# Reading a minibinder interface on AICARFT/IMPCHase

The surface this binder covers combines a helix, a stretch of β-strand and nearby loops, with hydrophobic side chains bordered by charged ones. It belongs to the formylation region of the bacterial AICARFT/IMPCHase bienzyme. All structures and outcomes here are computed, and none has been tested in the laboratory.

Target sequence: MLLMKKKITKKIHRALISVFNKDGLEEIVKLLNEHKVKIISTGGTAEFIRKLKIPVTEVETITNFPAVFGGRVKTLQPQIFGGILNRRDNLDDQKEKAKHKIEDIDLVIVDLYPFAETLAKYGNEPSFAKASEGEEEIIEKIDIGGVALIRAAAKNFKDVVVIQQVFTTLP

Starting binder, 78 residues: GPAQFMRLLVSLVMQAHNGEITAKQVVERLEQYGRDNGDSVEIELEESDGEPPWVLLVIRNRSQGKQVDATVFPERVN

Folding the sequences together gives this model.
């Protein structure tokens, strides 16, 4: 028996969830709750989770800053990105984390609108439909915060898992 | 159904990150889910060249119209 050689594993204690599509979300948050993973979320995602009677903390509570500019700025905050980007085995990062009262975010679950096919290249600018048609609604669906979250989690892949649901073009 | 697929996927990715299973075991179990449910499940692995390695899983369940990308930092890929 080689029990003494078992590796120290990294646990997921806190997850950030921000999704447009709630399909399957109920079972995901139940799973996380069963494992005592704390859930941070935004807007409609937080409302959905709250209705399930599962504890959820809104991002605004963590950042102490409301969503502004119609929600264009909500997760682009030091407390969120600091929770993702701090290196868990780096002493200077841990001192700065403690100084600024930043808590770890170990799991990031997001989905992206159909322009997300560039995500494998870490945030090449999304392709636009021809803007001459006056599609202001399409412009507001260009996802900045979600892409930044994915890139941050991937940059710190040793410590943070990212799960991205991609809307497929075909069933 | 779709909720069970997503729950299984998240659970397996967490287990791989936690060091309880390998990335290959994540793939095998999702493929088995596909066989057990009659779903067309395809999984692509992209590995980093670095030390330590990390894995990008591109998981497609065509029967449900879903694609999920997940980063996994397992101790071993295989």
């Amino acid at each position: 028996m080689l029990l003494m050689k078992k590796k120290i594993t990294k646990k997921i204690h806190r997850a950030l969830i921000s999704v447009f599509n709630k399909d399957g979300l109920e079972e995901i948050v139940k799973l996380l709750n069963e494992h005592k993973v704390k859930i941070i979320s935004t807007g409609g995602t937080a409302e959905f989770i709250r209705k399930l009677k599962i504890p959820v903390t809104e991002v605004e509570t963590i950042t102490n800053f409301p969503a502004v500019f119609g929600g264009r700025v909500k997760t682009l905050q030091p407390q969120i990105f600091g929770g993702i980007l701090n290196r868990r085995d780096n002493l200077d990062d841990q001192k700065e984390k403690a100084k600024h009262k930043i808590e770890d975010i170990d799991l990031v679950i997001v989905d992206l609108y159909p322009f997300a096919e560039t995500l494998a290249k870490y945030g090449n600018e999304p392709s636009f439909a021809k803007a001459s048609e006056g599609e202001e609604e399409i412009i507001e669906k260009i996802d900045i915060g979600g892409v930044a979250l994915i890139r941050a989690a991937a940059k710190n892949f040793k410590d943070v898992v990212v799960i991205q649901q991609v809307f497929t073009t075909l069933p | 159904g779709p909720a069970q697929f997503m729950r299984l996927l998240v659970s397996l990715v967490m287990q791989a990150h936690n060091g309880e299973i390998t990335a290959k075991q994540v793939v095998e179990r999702l493929e088995q889910y596909g066989r057990d449910n009659g779903d067309s499940v395809e999984i692509e692995l992209e590995e980093s060249d670095g030390e330590p390695p990390w894995v990008l899983l591109v998981i497609r369940n065509r029967s449900q119209g879903k694609q999920v990308d997940a980063t996994v930092f397992p101790e071993r890929v295989n």

The binder lays its first helix across the target's Glu27, Ile28 and Leu31, while its third strand pairs with the target strand running from Val162 to Val166. Each design is compared with the parent sequence, the best one so far. Replacements always refer to binder residues.

## R62M

Binder Arg62, on the second strand, only grazes the target's Pro171. What happens when it becomes an uncharged methionine?

Prediction: Affinity is essentially unchanged, and the parent sequence stays. Met62 finds no lasting partner, so this position probably contributes little.

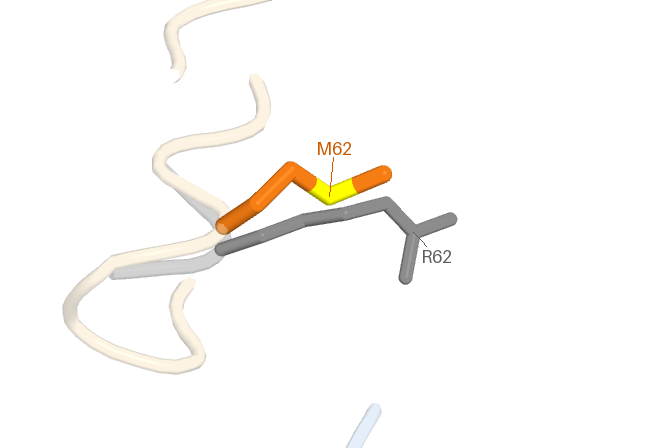
R62M, with the old side chain gray and the new one orange; target residues, blue in these close-ups, are too distant to appear here. The close-ups each come from a single predicted structure, whose polar contacts are dashed; only those that persist from model to model count as bonds in the text.

## M6A

Met6, in the binder's first helix, rests on the target's Ile28. How does a small alanine compare?

Prediction: The modelled interaction gets weaker, so Met6 is kept. Ala6 still touches Ile28, but a methyl group presumably buries less of this hydrophobic surface.

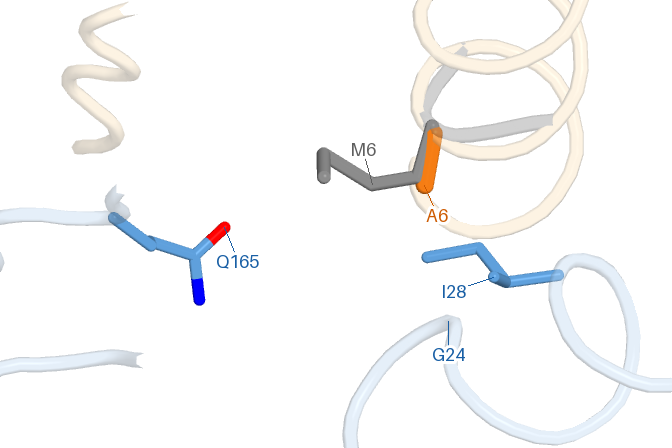
M6A beside target Gly24, Ile28 and Gln165.

## R7H

Binder Arg7 lies against the target's Glu27 and Leu31, forms salt bridges with Glu27 and Glu34, and hydrogen-bonds to the Glu27 backbone. What does histidine do here?

Prediction: Predicted affinity decreases sharply, and the replacement is dropped. His7 retains only the Leu31 contact. The short, rigid ring seems to lose arginine's polar links without supplying other packing.

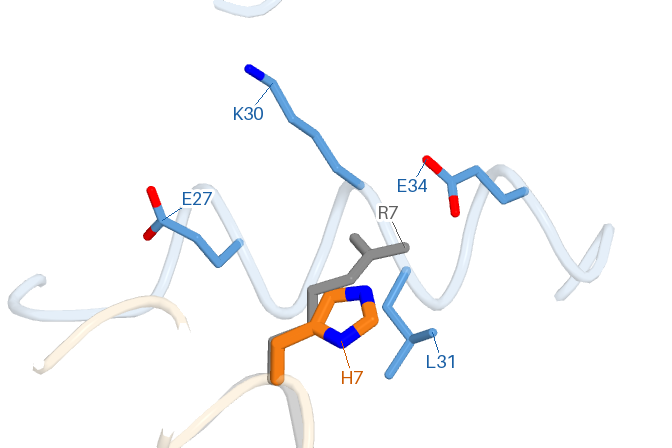
R7H with target Glu27, Lys30, Leu31 and Glu34.

## A70Y

Ala70, on the binder's third strand, brushes the target's Val162 and Ile163. What follows from putting tyrosine there?

Prediction: This design scores below the parent sequence and is set aside. Tyr70 reaches target Gln165, but binder Asp69 and Thr71 lose their backbone pairing with target Gln164 and Val162. The bulky ring probably pushes the strands out of alignment.

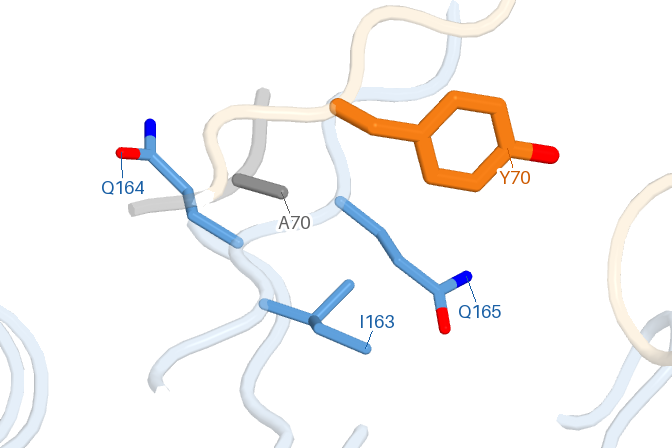
A70Y near target Ile163, Gln164 and Gln165, with the old binder laid onto the new pose.

## R7L

Binder Arg7 bridges the target's Glu27 and Glu34 and leans on Leu31. How does hydrophobic leucine fare in its place?

Prediction: The design scores level with the parent sequence, which is retained. Leu7 sits against Glu27 and Ile28, and the binder shifts, bringing its Met6 and Leu9 onto target Ile163 as some other helix contacts lapse. Unlike histidine, leucine apparently makes up for the lost salt bridges through repacking.

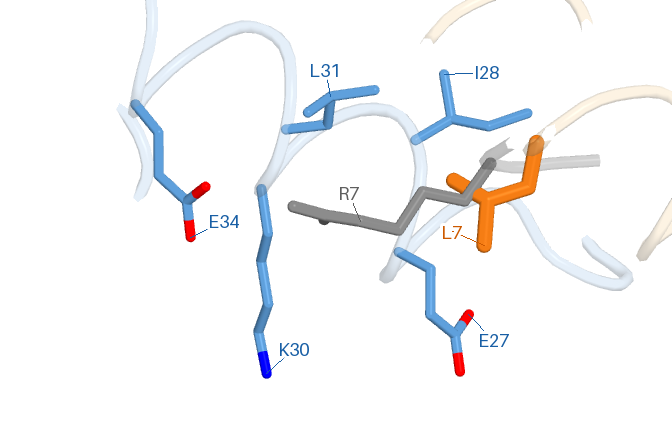
R7L among target Glu27, Ile28, Lys30, Leu31 and Glu34.

## H17E

His17, late in the binder's first helix, touches the target's Lys10, Ile12 and Val161. What is the effect of a negatively charged glutamate?

Prediction: The modelled interaction gets much weaker, and His17 stays. Glu17 keeps Ile12 and Val161 but loses Lys10, despite their opposite charges. The pose moves, and binder Thr71 unpairs from target Val162. A carboxylate may be poorly suited to these hydrophobic neighbors.

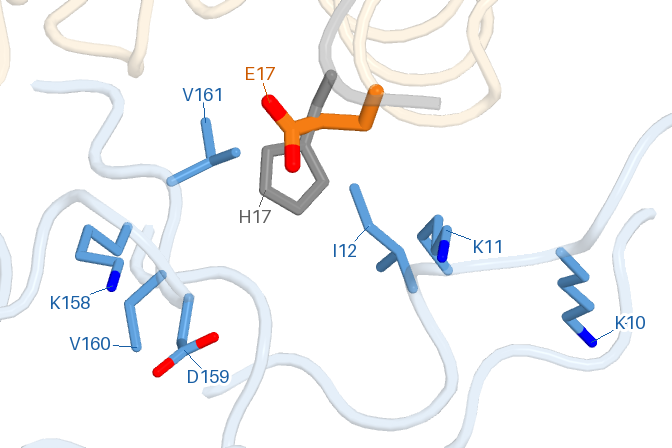
H17E with target residues including Lys10, Ile12, Asp159 and Val161.

## K66R and A70V

On the binder's third strand, Lys66 skims the target's Asp23, Gln165 and Thr168, while Ala70 skims Val162 and Ile163. What do arginine and valine do together?

Prediction: Predicted affinity increases, and this design becomes the parent sequence. Arg66 hydrogen-bonds to target Gln165, while Val70 and binder Leu9 settle on target Ile163. Valine suits strands and may fill space without tyrosine's crowding, but neither replacement can be credited alone.

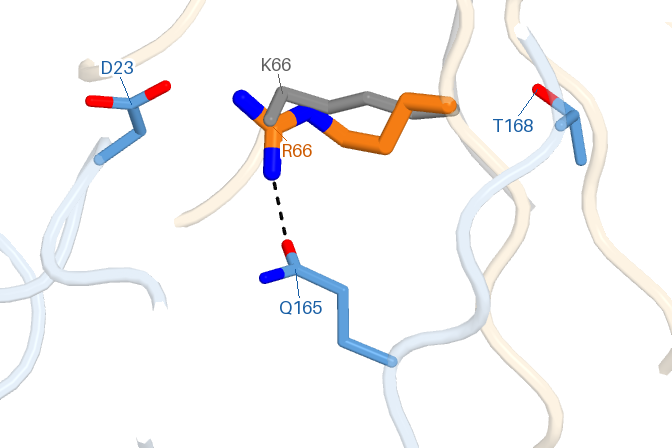
K66R with target Asp23, Gln165 and Thr168.

## R7M and Q67E

Binder Arg7 engages the target's Glu27, Leu31 and Glu34, and binder Gln67 meets target Val166 through both packing and backbone pairing. How do methionine and glutamate compare?

Prediction: The pair is predicted to impair binding severely and is discarded. Met7 touches only Glu27, Glu67 keeps only the backbone pairing, and binder Phe73 loses a backbone hydrogen bond to target Lys10. Methionine may lack leucine's compensating packing, though Glu67 could also be responsible.

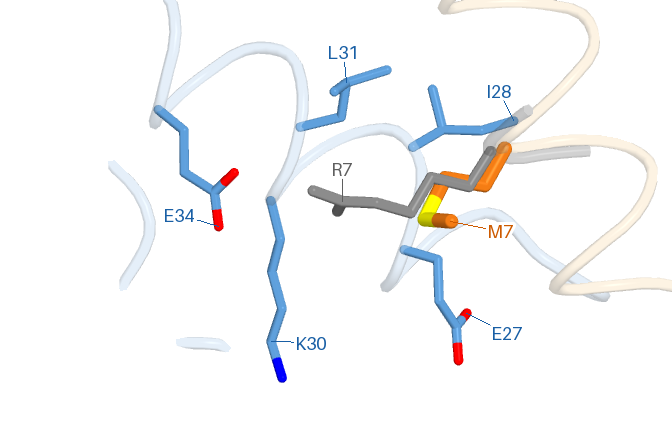
R7M with target Glu27, Ile28, Lys30, Leu31 and Glu34.

## H17Q

Binder His17 sits against the target's Lys10, Ile12 and Val161. What about glutamine, which is polar but neutral?

Prediction: Predicted affinity decreases, so the parent sequence stands. Gln17 touches Ile12 and Val161 but not Lys10, and binder Phe73 loses its bond to that lysine. Glutamate's charge was therefore probably not the whole problem.

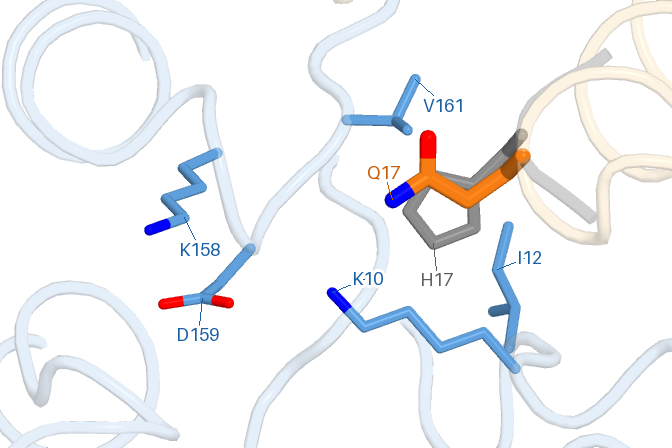
H17Q near target Lys10, Ile12, Lys158, Asp159 and Val161.

## H17F

Phenylalanine offers a larger, nonpolar ring at binder position 17. How does it compare with histidine against the target's Lys10, Ile12 and Val161?

Prediction: It scores below the parent sequence and is not adopted. Phe17 keeps these partners and adds target Asp159, yet the bond from binder Phe73 to target Lys10 disappears again. Histidine's combination of compact ring and polarity may be what fits.

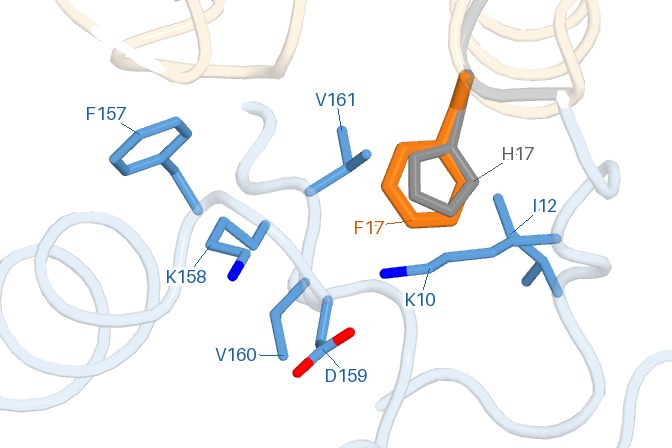
H17F with target residues including Lys10, Ile12, Asp159 and Val161.

## P74M

Pro74, on the binder's third strand, has no stable contact with the target. What changes with methionine?

Prediction: The modelled interaction gets stronger, making this the new parent sequence. Met74 lies on target Val161, and the binder slides so that its third strand pairs two residues further along the target's. Binder Pro2 and Met6 reach target Phe167, while binder Val10 and Val13 leave Ile163. Proline lacks a backbone NH and disrupts strands, so its removal may matter as much as the added side chain.

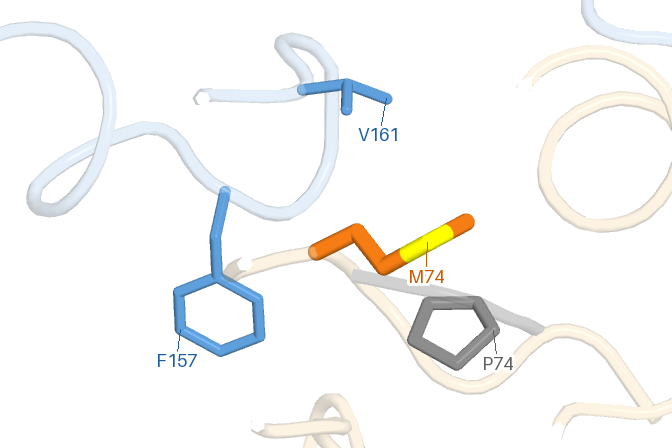
P74M beside target Phe157 and Val161, with the old binder laid onto the new pose.

## F73R

Binder Phe73 now rests on the target's Ala154 and Phe157 and pairs with the Val162 backbone. What happens with arginine?

Prediction: Affinity holds about steady, and Phe73 remains. Arg73 keeps the backbone pairing and lies along Val162 instead of Ala154 and Phe157. The aromatic ring appears dispensable.

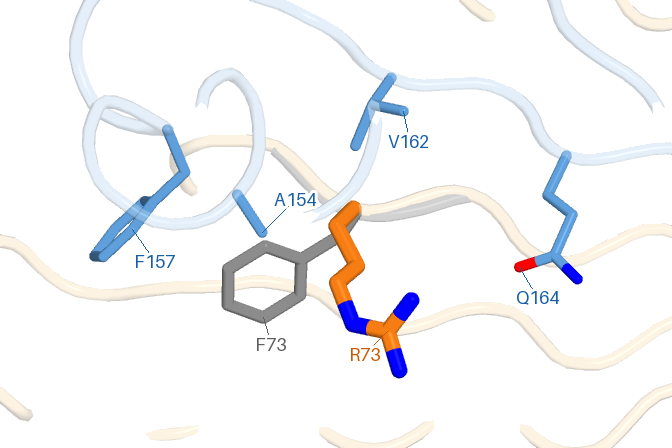
F73R with target Ala154, Phe157, Val162 and Gln164.

## M6I and W54N

Binder Met6 contacts the target's Ile28, Gln165 and Phe167, and Trp54, on the binder's second strand, contacts target Phe157. How do isoleucine and asparagine perform?

Prediction: The design scores about the same, leaving the parent sequence in place. Ile6 covers target Gly24, Ile28 and Phe167, and Asn54 still touches Phe157. Isoleucine plausibly supplies the bulk that alanine lacked, although opposing effects of the two replacements could cancel.

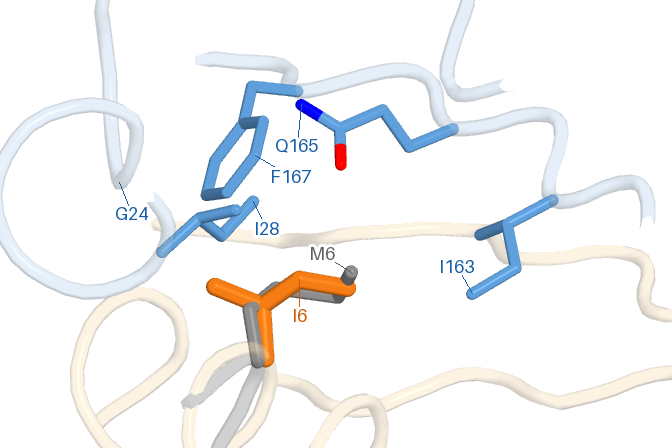
M6I among target Gly24, Ile28, Ile163, Gln165 and Phe167.

## T71S

Binder Thr71 pairs with the target's Gln164, backbone to backbone. What does removing its methyl group do?

Prediction: The modelled interaction hardly changes, and the replacement is not carried forward. Ser71 pairs in the same way, as expected for a contact made by main-chain atoms.

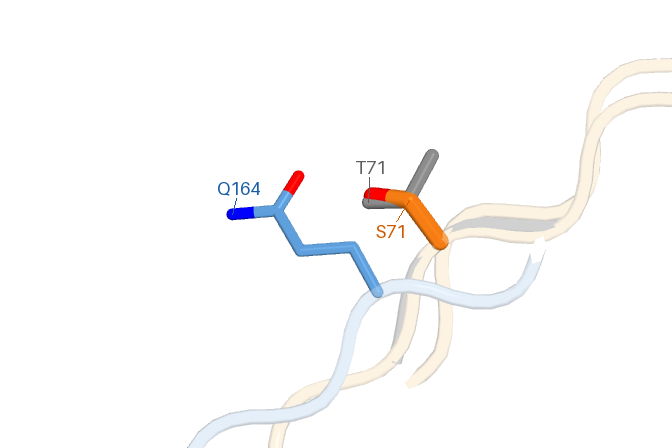
T71S next to target Gln164.

## R66K and V70A

In the current pose, binder Arg66 forms a salt bridge with target Asp23, and binder Val70 only grazes target Ile163, Gln164 and Gln165. What if both revert to their starting residues?

Prediction: Affinity is about equal, so Arg66 and Val70 stay. Lys66 and Ala70 make only glancing contacts, while binder Arg7 regains a salt bridge with target Glu27. The pair's earlier advantage seems to have depended on the earlier pose.

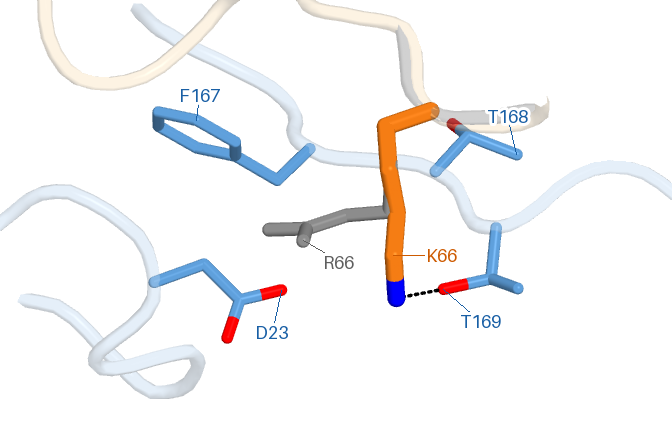
R66K with target Asp23, Phe167, Thr168 and Thr169.

## Q67R and M74I

Binder Gln67 pairs with the target's Thr168 backbone and touches Leu170, while binder Met74 rests on target Val161. What do arginine and isoleucine bring?

Prediction: Together they are predicted to impair binding, and both are dropped. Arg67 and Ile74 keep the same partners, so the contacts neither explain the decline nor show which replacement causes it.

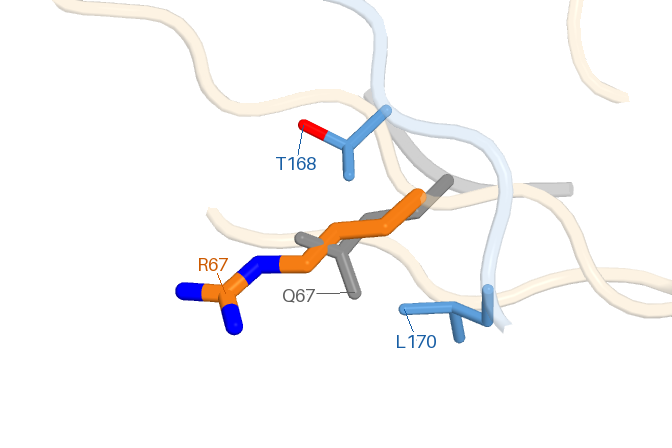
Q67R beside target Thr168 and Leu170.

## The resulting binder

The best design carries K66R, A70V and P74M. It scores far above the starting binder in predicted affinity, and its interface is modelled with confidence.

Final sequence: GPAQFMRLLVSLVMQAHNGEITAKQVVERLEQYGRDNGDSVEIELEESDGEPPWVLLVIRNRSQGRQVDVTVFMERVN

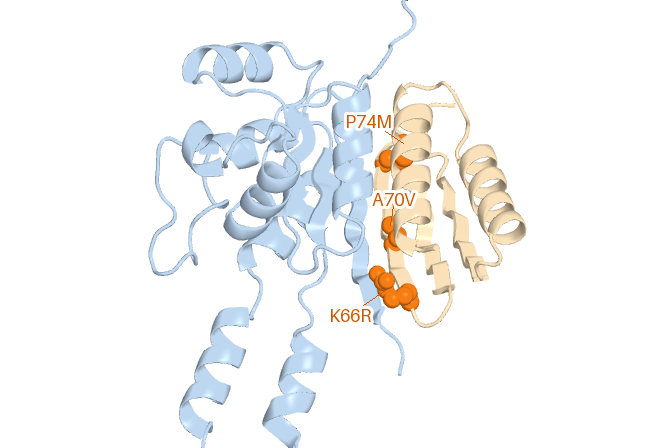
The final complex, with the target pale blue, the binder pale orange and side chains that differ from the start as orange spheres.

## What this target wants

The predictions favor a binder strand that pairs continuously with the target's, through binder positions 67, 69, 71 and 73 opposite target Thr168, Val166, Gln164 and Val162. Side chains can vary at 71 and 73. At 74, methionine against target Val161 is preferred to proline. Arg66 and Val70 help together in the earlier pose but appear optional in the final one.

On the binder's helix, the predictions favor a sizeable hydrophobic residue at 6, covering target Ile28 and Phe167. Position 7 suits arginine facing target Glu27 and Glu34, with leucine a comparable alternative in the earlier pose. At 17, histidine against target Lys10, Ile12 and Val161 outscores every substitute tried. Binder Val10, Ser11 and Met14 also line this face, but were never varied.

The models argue against alanine at 6, histidine at 7, tyrosine at 70, and glutamate, glutamine or phenylalanine at 17. They also disfavor the combinations R7M with Q67E and Q67R with M74I.